Tuning a minibinder against an ImmA/IrrE family metallo-endopeptidase

The target is an ImmA/IrrE family metallo-endopeptidase from Aerococcus, possibly one domain of a longer protein: MTVTEVEQLIELYGQGLQIKYVDDMPDKLSGIIVGHTIYMNSNLHDWESYCTLAEEFGHYYTGTRHNITNYCSNHDIKEESTARRWGYQALIPYSRLKEFLKGKETVAIYDIAEEFRVPNDVVQNVIEYYKCKGKL
The binder is a minibinder of 68 residues, and its starting sequence is: QPINVYLSAPGGPLTGKRVIVTEREFEEIYSFAKRAVRLEYPNVTEKQLELVRKMALRKFEVIPDENQ

Predicted complex (target, then binder):
């Protein structure tokens, strides 16, 4: 039986959360966390669902319990960046990236995106993050 | 009471990019968000709902409805 990338994220990080797919969500809203419930737009492509869940989980696990009251400050900007970087590591763990690159002279962004099932611009951001951390 | 709310936009997750929406589209998004928040937090204040709106504006860039 095949387990999707989305199902793997939910298995790893979805404990204690309800995840509900909603058919009547506005088209340009991909998801929303309210409390301990994640509402997902049921009309997303698989890759959108995957990245949306990683971002939502990032905010859930790296944010404070009273986050909305702070979204107007510079702390809210830092919290958003922290959550995004959490999502990068969830989608493209460094150990798996390192193993994929091992023994290869050249690897295009497209090759990494295909391997990890995420968009090219997410891969670019992940690579830049790992370079800034001195890992690449 | 503290509330925990976060919105994501298609094509924007993990990129840091804001998604362009019309005023009408943003009204629909905010209306949906308010309904979800009121369901989970029946005592939510209008001040807290305005903070939800401000957070949504971090994800969405709003443009006029001129081209319906």

No laboratory measurement supports what follows; the structures and the binding outcomes alike are computed.

The binder lies across several parts of the target. Its first strand pairs with the target strand containing Ser30 to Val34: binder Tyr6 and Ser8 make backbone hydrogen bonds there, and their side chains reach target Glu55, Glu56 and His59. The loop after that strand carries binder Pro10, Pro13 and Leu14 past target Lys28, Cys51 and Glu55. Binder helix 1 sets Ile29 and Phe32 against the target loop around Met25, Pro26 and Leu29. Binder helix 2 places Leu51 and Met55 near target Ile68 and Tyr71, with Lys59 beside the acidic pair Glu55 and Glu80.

Substitutions are tried on the best design so far, called the baseline. A design replaces the baseline only when its predicted binding is better; otherwise its substitutions are dropped. As you read each substitution, try to guess the outcome before going on.

The first design carries K59H, in binder helix 2, and is predicted to be neutral for binding. Lys59 forms salt bridges with target Glu55 and Glu80, whereas His59 keeps only a hydrogen bond to Glu80. Histidine is polar and can still suit an acidic neighbor, which may be why the loss of a full positive charge costs so little. The baseline keeps Lys59.

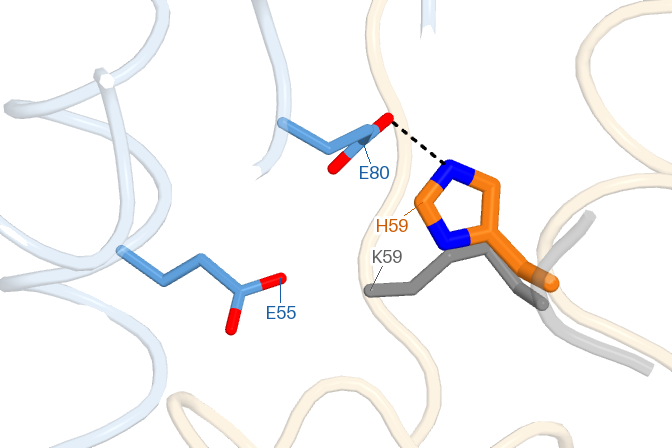
K59H, with the old side chain in gray, the new one in orange, and target Glu55 and Glu80 in blue. These views use one predicted model apiece and draw its polar contacts as dashes; the description keeps to bonds found in a majority of the models.

F32I, in binder helix 1, leaves computed binding about where it was. Phe32 packs against target Val22, Met25, Pro26 and Leu29; the smaller Ile32 holds on to Pro26 and Leu29 only. Both side chains are nonpolar, so the shared character probably matters more here than the lost area. The baseline keeps Phe32.

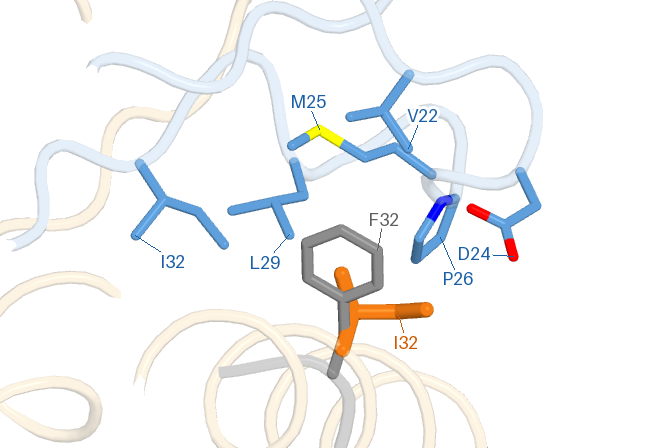
F32I beside target Val22, Met25, Pro26 and Leu29.

V5W/G11A changes the first strand and the loop after it, and its predicted binding matches the baseline's. Val5 packs on target Ile32, and Trp5 spreads to Val34 and Ile68 as well. Residue 11 makes only slight contact with the target either way. Elsewhere, binder Asn4 and Tyr41 lose their hydrogen bonds to the backbone of target Gly35, which may offset what the tryptophan adds. Neither substitution is kept.

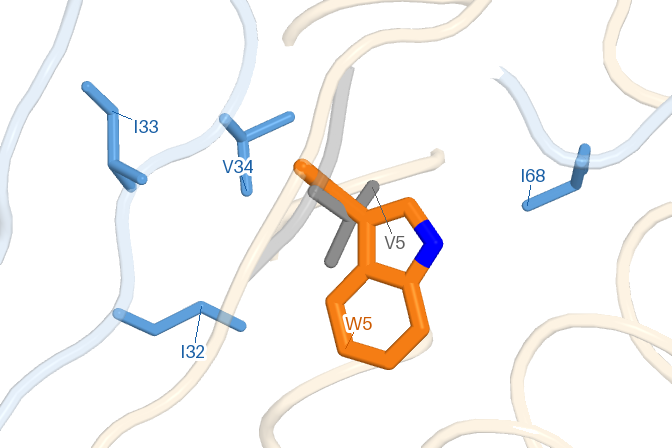
V5W near target Ile32, Ile33, Val34 and Ile68.

Y6M/F32P is also predicted to be neutral. Tyr6 packs on target Ile33, Glu55 and His59 and hydrogen-bonds to Glu55, His59 and Glu80. Met6 loses those side-chain hydrogen bonds but keeps packing on His59, and the backbone pairing with Ile33 survives. Pro32 touches only Pro26. With so much contact gone, the contacts do not explain the even result. The baseline stays unchanged.

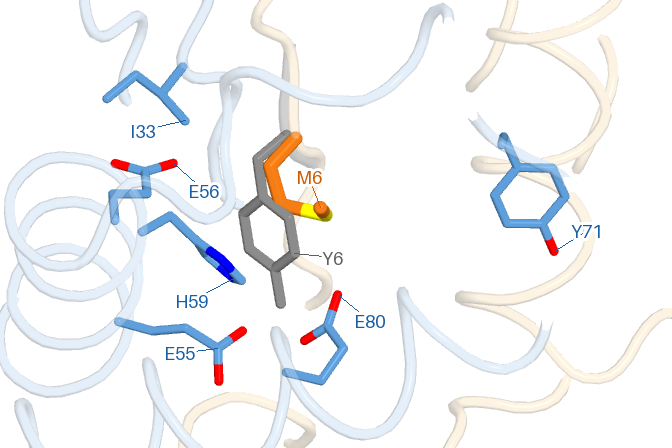
Y6M near target Ile33, Glu55, His59 and Glu80.

E28Q, on binder helix 1, makes no real difference to computed binding. Glu28 only grazes target Pro26, and so does Gln28. Pro26 carries no charge, so removing the negative charge probably gives up little. Two contacts made by helix 2, Val52 on target Ile68 and Met55 on Tyr71, also disappear. Glu28 remains in the baseline.

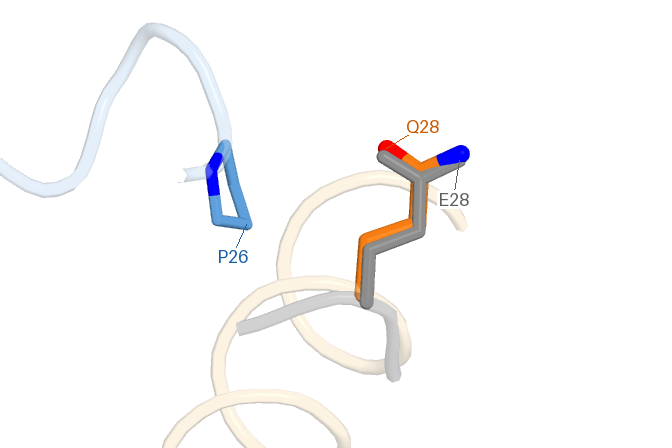
E28Q beside target Pro26.

E40Y, at the far end of the same binder helix, is predicted to be neutral too. Glu40 packs on target Val34. Tyr40 keeps that contact, adds Gly35, and its side chain hydrogen-bonds to the backbone of His36. On paper this is a richer set of contacts, and nothing in them shows why the prediction fails to rise. The baseline keeps Glu40.

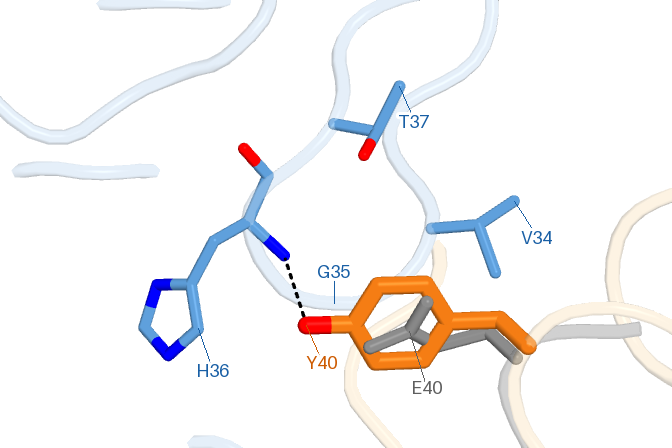
E40Y near target Val34, Gly35, His36 and Thr37.

A33R leaves predicted binding level with the baseline. Both Ala33 and Arg33 lie at the edge of the interface and do no more than skim target Ile32. The nearby changes are larger: binder Tyr6 loses its hydrogen bonds to target Glu55 and His59, while binder Val5 gains packing on Val34 and the backbone of Ser8 gains a hydrogen bond to Glu56. These shifts may roughly cancel. Ala33 stays.

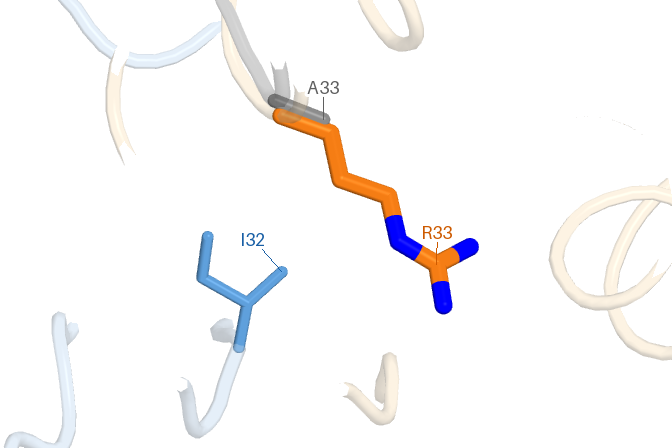
A33R beside target Ile32.

K54L, on binder helix 2, is predicted to be neither beneficial nor harmful. Lys54 has no lasting contact with the target, while Leu54 packs on target Cys72. In the same model binder Val52 comes away from Ile68. One modest nonpolar contact seems to be traded for another, which would fit the flat result. Lys54 stays.

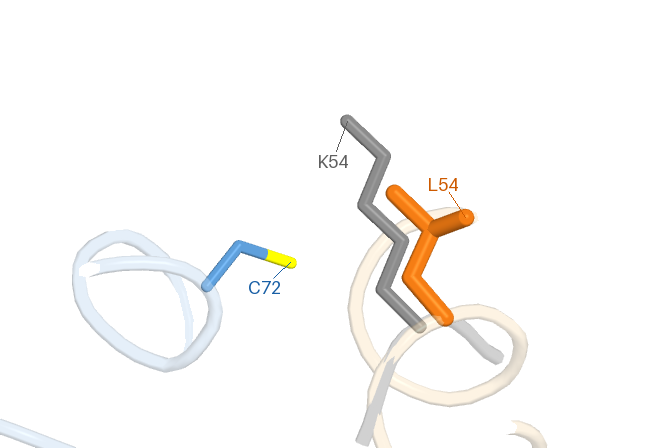
K54L near target Cys72.

P10R, in the loop after the binder's first strand, is predicted to improve binding. Pro10 packs on target Lys28, Leu29 and Ser30. Arg10 forms salt bridges with Asp27 and Glu48, its side chain hydrogen-bonds to the backbone of Asp27 and Asn43, and its own backbone pairs with Lys28. It also packs on Leu44 and Glu48. A long, positively charged side chain probably suits this acidic edge better than an uncharged proline. P10R is carried forward, and the baseline now has Arg10.

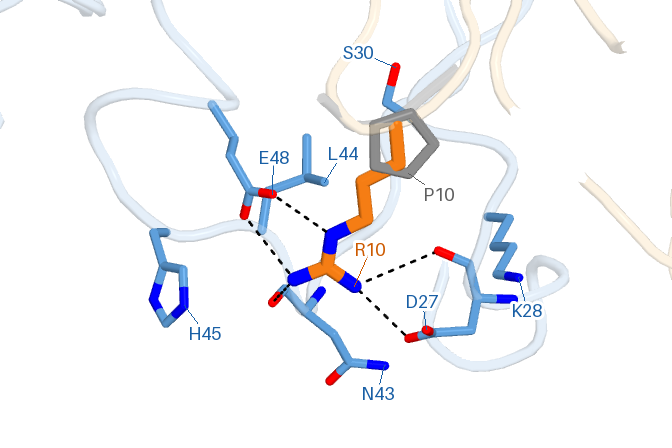
P10R near target Asp27, Lys28, Asn43, Leu44 and Glu48.

P13A, a little further along that loop, leaves computed binding about the same. Pro13 packs on target Cys51, Thr52 and Glu55; Ala13 still reaches Cys51 and Glu55. Neighboring Leu14 of the binder loses its packing on Tyr88. A small nonpolar side chain appears to be enough here. Pro13 stays in the baseline.

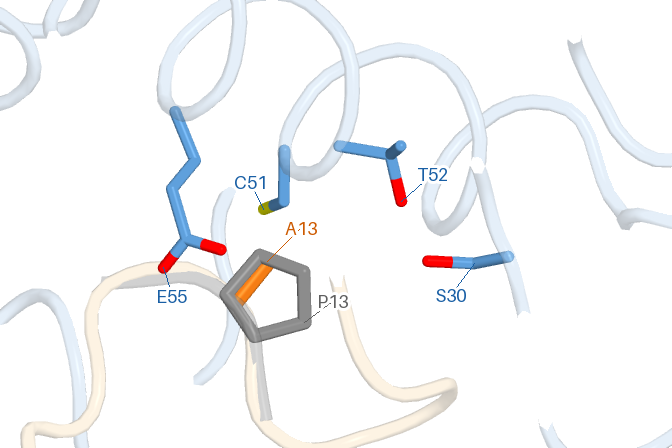
P13A near target Cys51, Thr52 and Glu55.

R58W, on binder helix 2, is predicted to be neutral. In the baseline Arg58 packs on target Asp76 and forms a salt bridge with it. Trp58 cannot replace that charge pairing and packs on Ile77 instead. Nonpolar packing may make up for the lost salt bridge, although binder Ile3 also loses its backbone pairing with Ile68. Arg58 is kept.

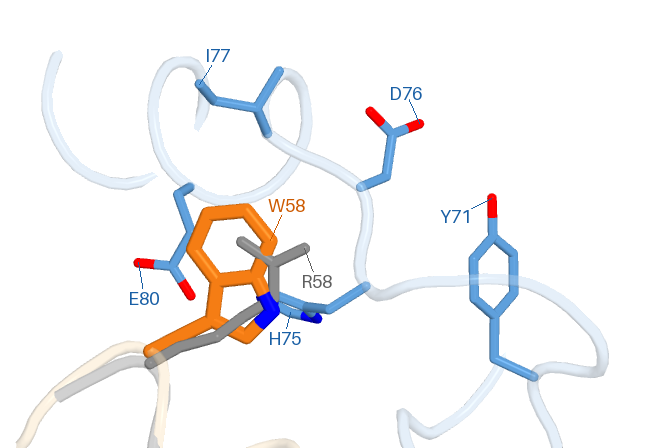
R58W near target Tyr71, Asp76, Ile77 and Glu80.

F32I/M55F, one substitution on each binder helix, gives no meaningful change in predicted binding. Ile32 keeps only Pro26 of the four target residues that Phe32 packs on. Met55 packs on target Ile68 and Tyr71, and Phe55 retains just Tyr71. Elsewhere, binder Leu51 reaches Tyr71 and Arg58 forms a salt bridge with Glu79, gains that may balance the losses. Both substitutions are dropped.

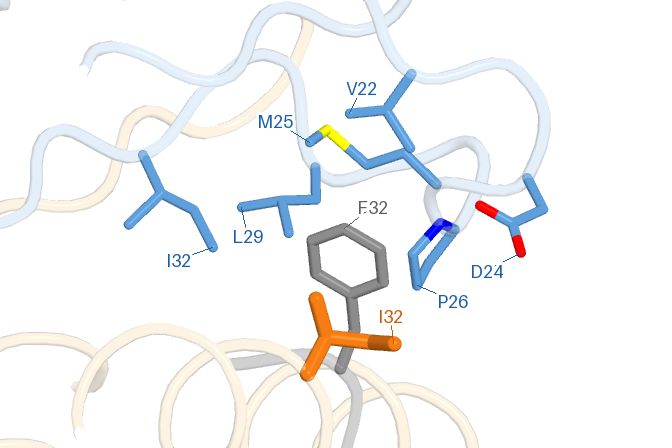
F32I near target Val22, Met25, Pro26 and Leu29.

V37E/M55D puts an acidic residue on each binder helix, and computed binding holds steady. Glu37 still packs on target Val34, as Val37 does. Asp55 gives up the packing on Ile68 and Tyr71 and sits near Glu80, which carries the same negative charge. That looks unfavorable, yet the prediction does not fall, and the contacts do not say why. Neither substitution enters the baseline.

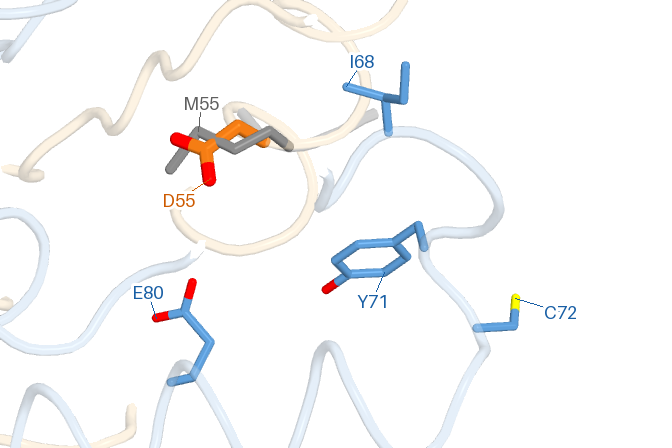
M55D near target Ile68, Tyr71 and Glu80.

S8R, in the middle of the binder's first strand, is predicted to impair binding. Ser8 hydrogen-bonds through its side chain to target Glu55 and Glu56, and its backbone pairs with Ser30 and Gly31. Arg8 keeps the backbone pairing and adds a salt bridge with Glu55 and a hydrogen bond to His59, so the contact list alone would suggest a gain. One possible reason for the loss is size: a long side chain may crowd a place that serine fills neatly. Ser8 stays.

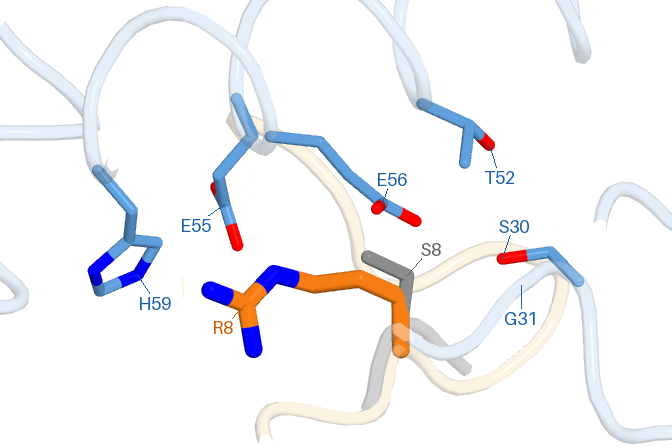
S8R near target Ser30, Gly31, Glu55, Glu56 and His59.

I20R/F32L is predicted to be neutral. Residue 20 hydrogen-bonds to target Lys28 through its backbone, and that bond is present with either side chain. Leu32 only skims Met25, Pro26 and Leu29, where Phe32 packs firmly. Leucine is still nonpolar, which may be enough to avoid a penalty. The baseline keeps Ile20 and Phe32.

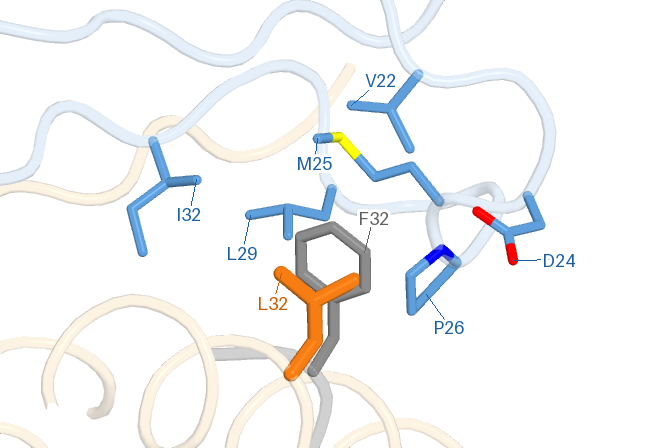
F32L near target Val22, Met25, Pro26, Leu29 and Ile32.

Y6T returns to the first strand, and its computed binding is on a par with the baseline. Tyr6 now packs on target Ile33, Glu55, Glu56, His59 and Tyr71 and hydrogen-bonds to Glu55 and His59. Thr6 is far smaller: it packs on His59 and hydrogen-bonds to Glu56. The backbone pairing with Ile33 remains, and it may matter more than the side chain. Tyr6 stays.

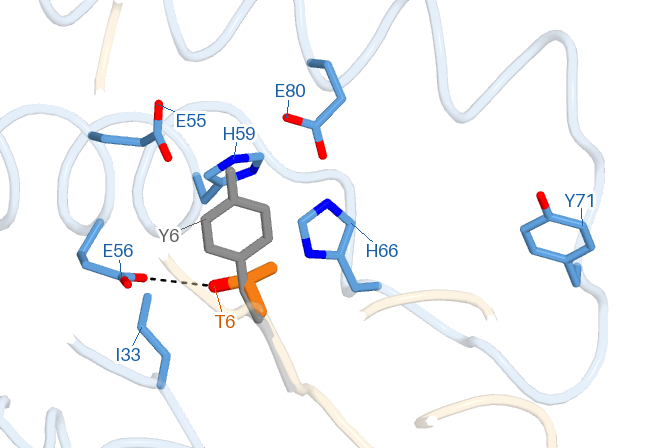
Y6T near target Ile33, Glu55, Glu56, His59 and Tyr71.

V5A/L7F alters two positions on that same strand, and predicted binding is stronger. Val5 packs on target Ile32, while Ala5 barely grazes Ile33, Val34 and Ile68. Leu7 packs on Leu29 and Ile32; Phe7 packs on Ile32 alone. The backbone of binder Ser8 gains a hydrogen bond to Glu56, but Tyr6 loses its contacts with Glu55 and Glu56. A larger aromatic side chain may suit Ile32, though the two substitutions are never separated and the contacts do not settle which one helps. Both are carried forward, so the baseline has Ala5, Phe7 and Arg10.

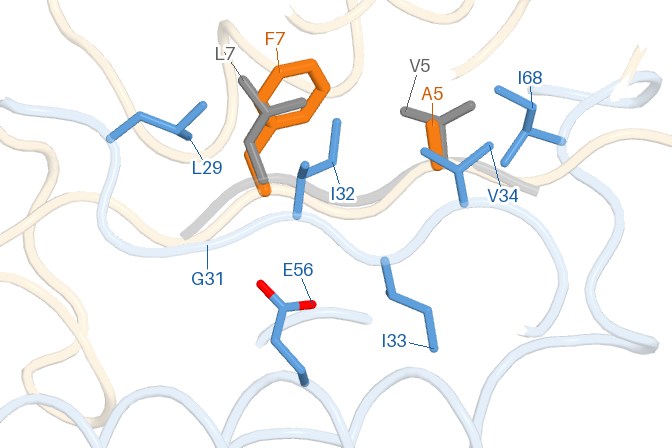
V5A and L7F near target Leu29, Ile32, Ile33, Val34 and Ile68.

K59E comes back to binder helix 2 and is predicted to destabilize the complex. Lys59 forms salt bridges with target Glu55 and Glu80 and hydrogen-bonds to His59. Glu59 loses all of these and brings a negative charge close to two others, so repulsion is the likely reason. The baseline keeps Lys59.

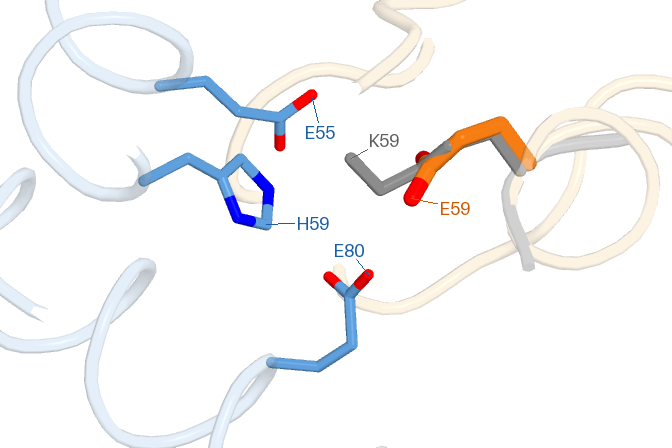
K59E near target Glu55, His59 and Glu80.

The best design therefore differs from the start by V5A, L7F and P10R, and its predicted binding is far stronger than the starting design's. Its sequence is: QPINAYFSARGGPLTGKRVIVTEREFEEIYSFAKRAVRLEYPNVTEKQLELVRKMALRKFEVIPDENQ

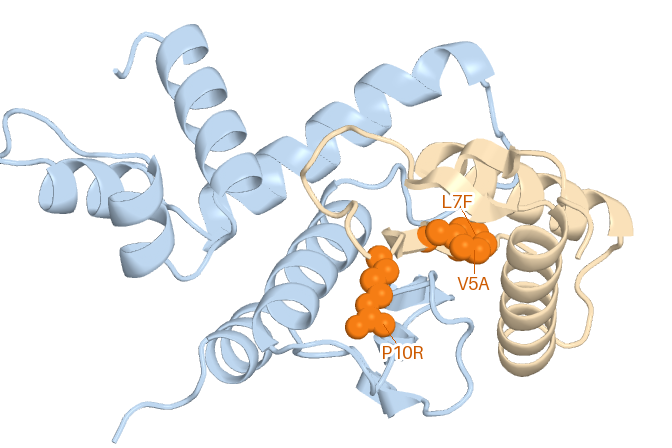
The whole final complex, with the target in pale blue, the binder in pale orange, and the side chains that differ from the start as orange spheres.

What does this target want from a binder? The predictions favor a positive charge where the binder meets target acids. At position 10, a long basic side chain can reach Glu48 and the backbone of Asn43 while packing on Lys28 and Leu44. At position 59, lysine sits between Glu55 and Glu80; a polar histidine is tolerated there, but an acidic residue is best avoided.

Positive charge is not welcome everywhere near those acids. Position 8 favors a small polar serine, which pairs with Ser30 and Gly31 and reaches Glu55 and Glu56, while arginine there is predicted to weaken binding despite its new salt bridge. A longer list of contacts does not guarantee a better prediction.

Along the rest of the first strand, alanine at 5 together with phenylalanine at 7 is favored, but only as a pair. Tryptophan at 5, tested with a change at 11, brings no gain. Position 6 tolerates threonine, and also methionine when combined with a change at 32, so its backbone pairing with Ile33 looks more important than its tyrosine side chain.

Elsewhere the predictions are forgiving. Position 32 faces the nonpolar patch around Pro26 and accepts isoleucine, with leucine and proline tolerated in combinations. Positions 13, 28, 33, 40, 54 and 58 each take the single substitution tried without a clear change, so they look like poor places to seek large gains, at least with those residues. Leu14 packs deeply among target Glu55, Arg84, Gly87 and Leu91 but is never varied, so keeping it is a cautious choice, not a tested lesson.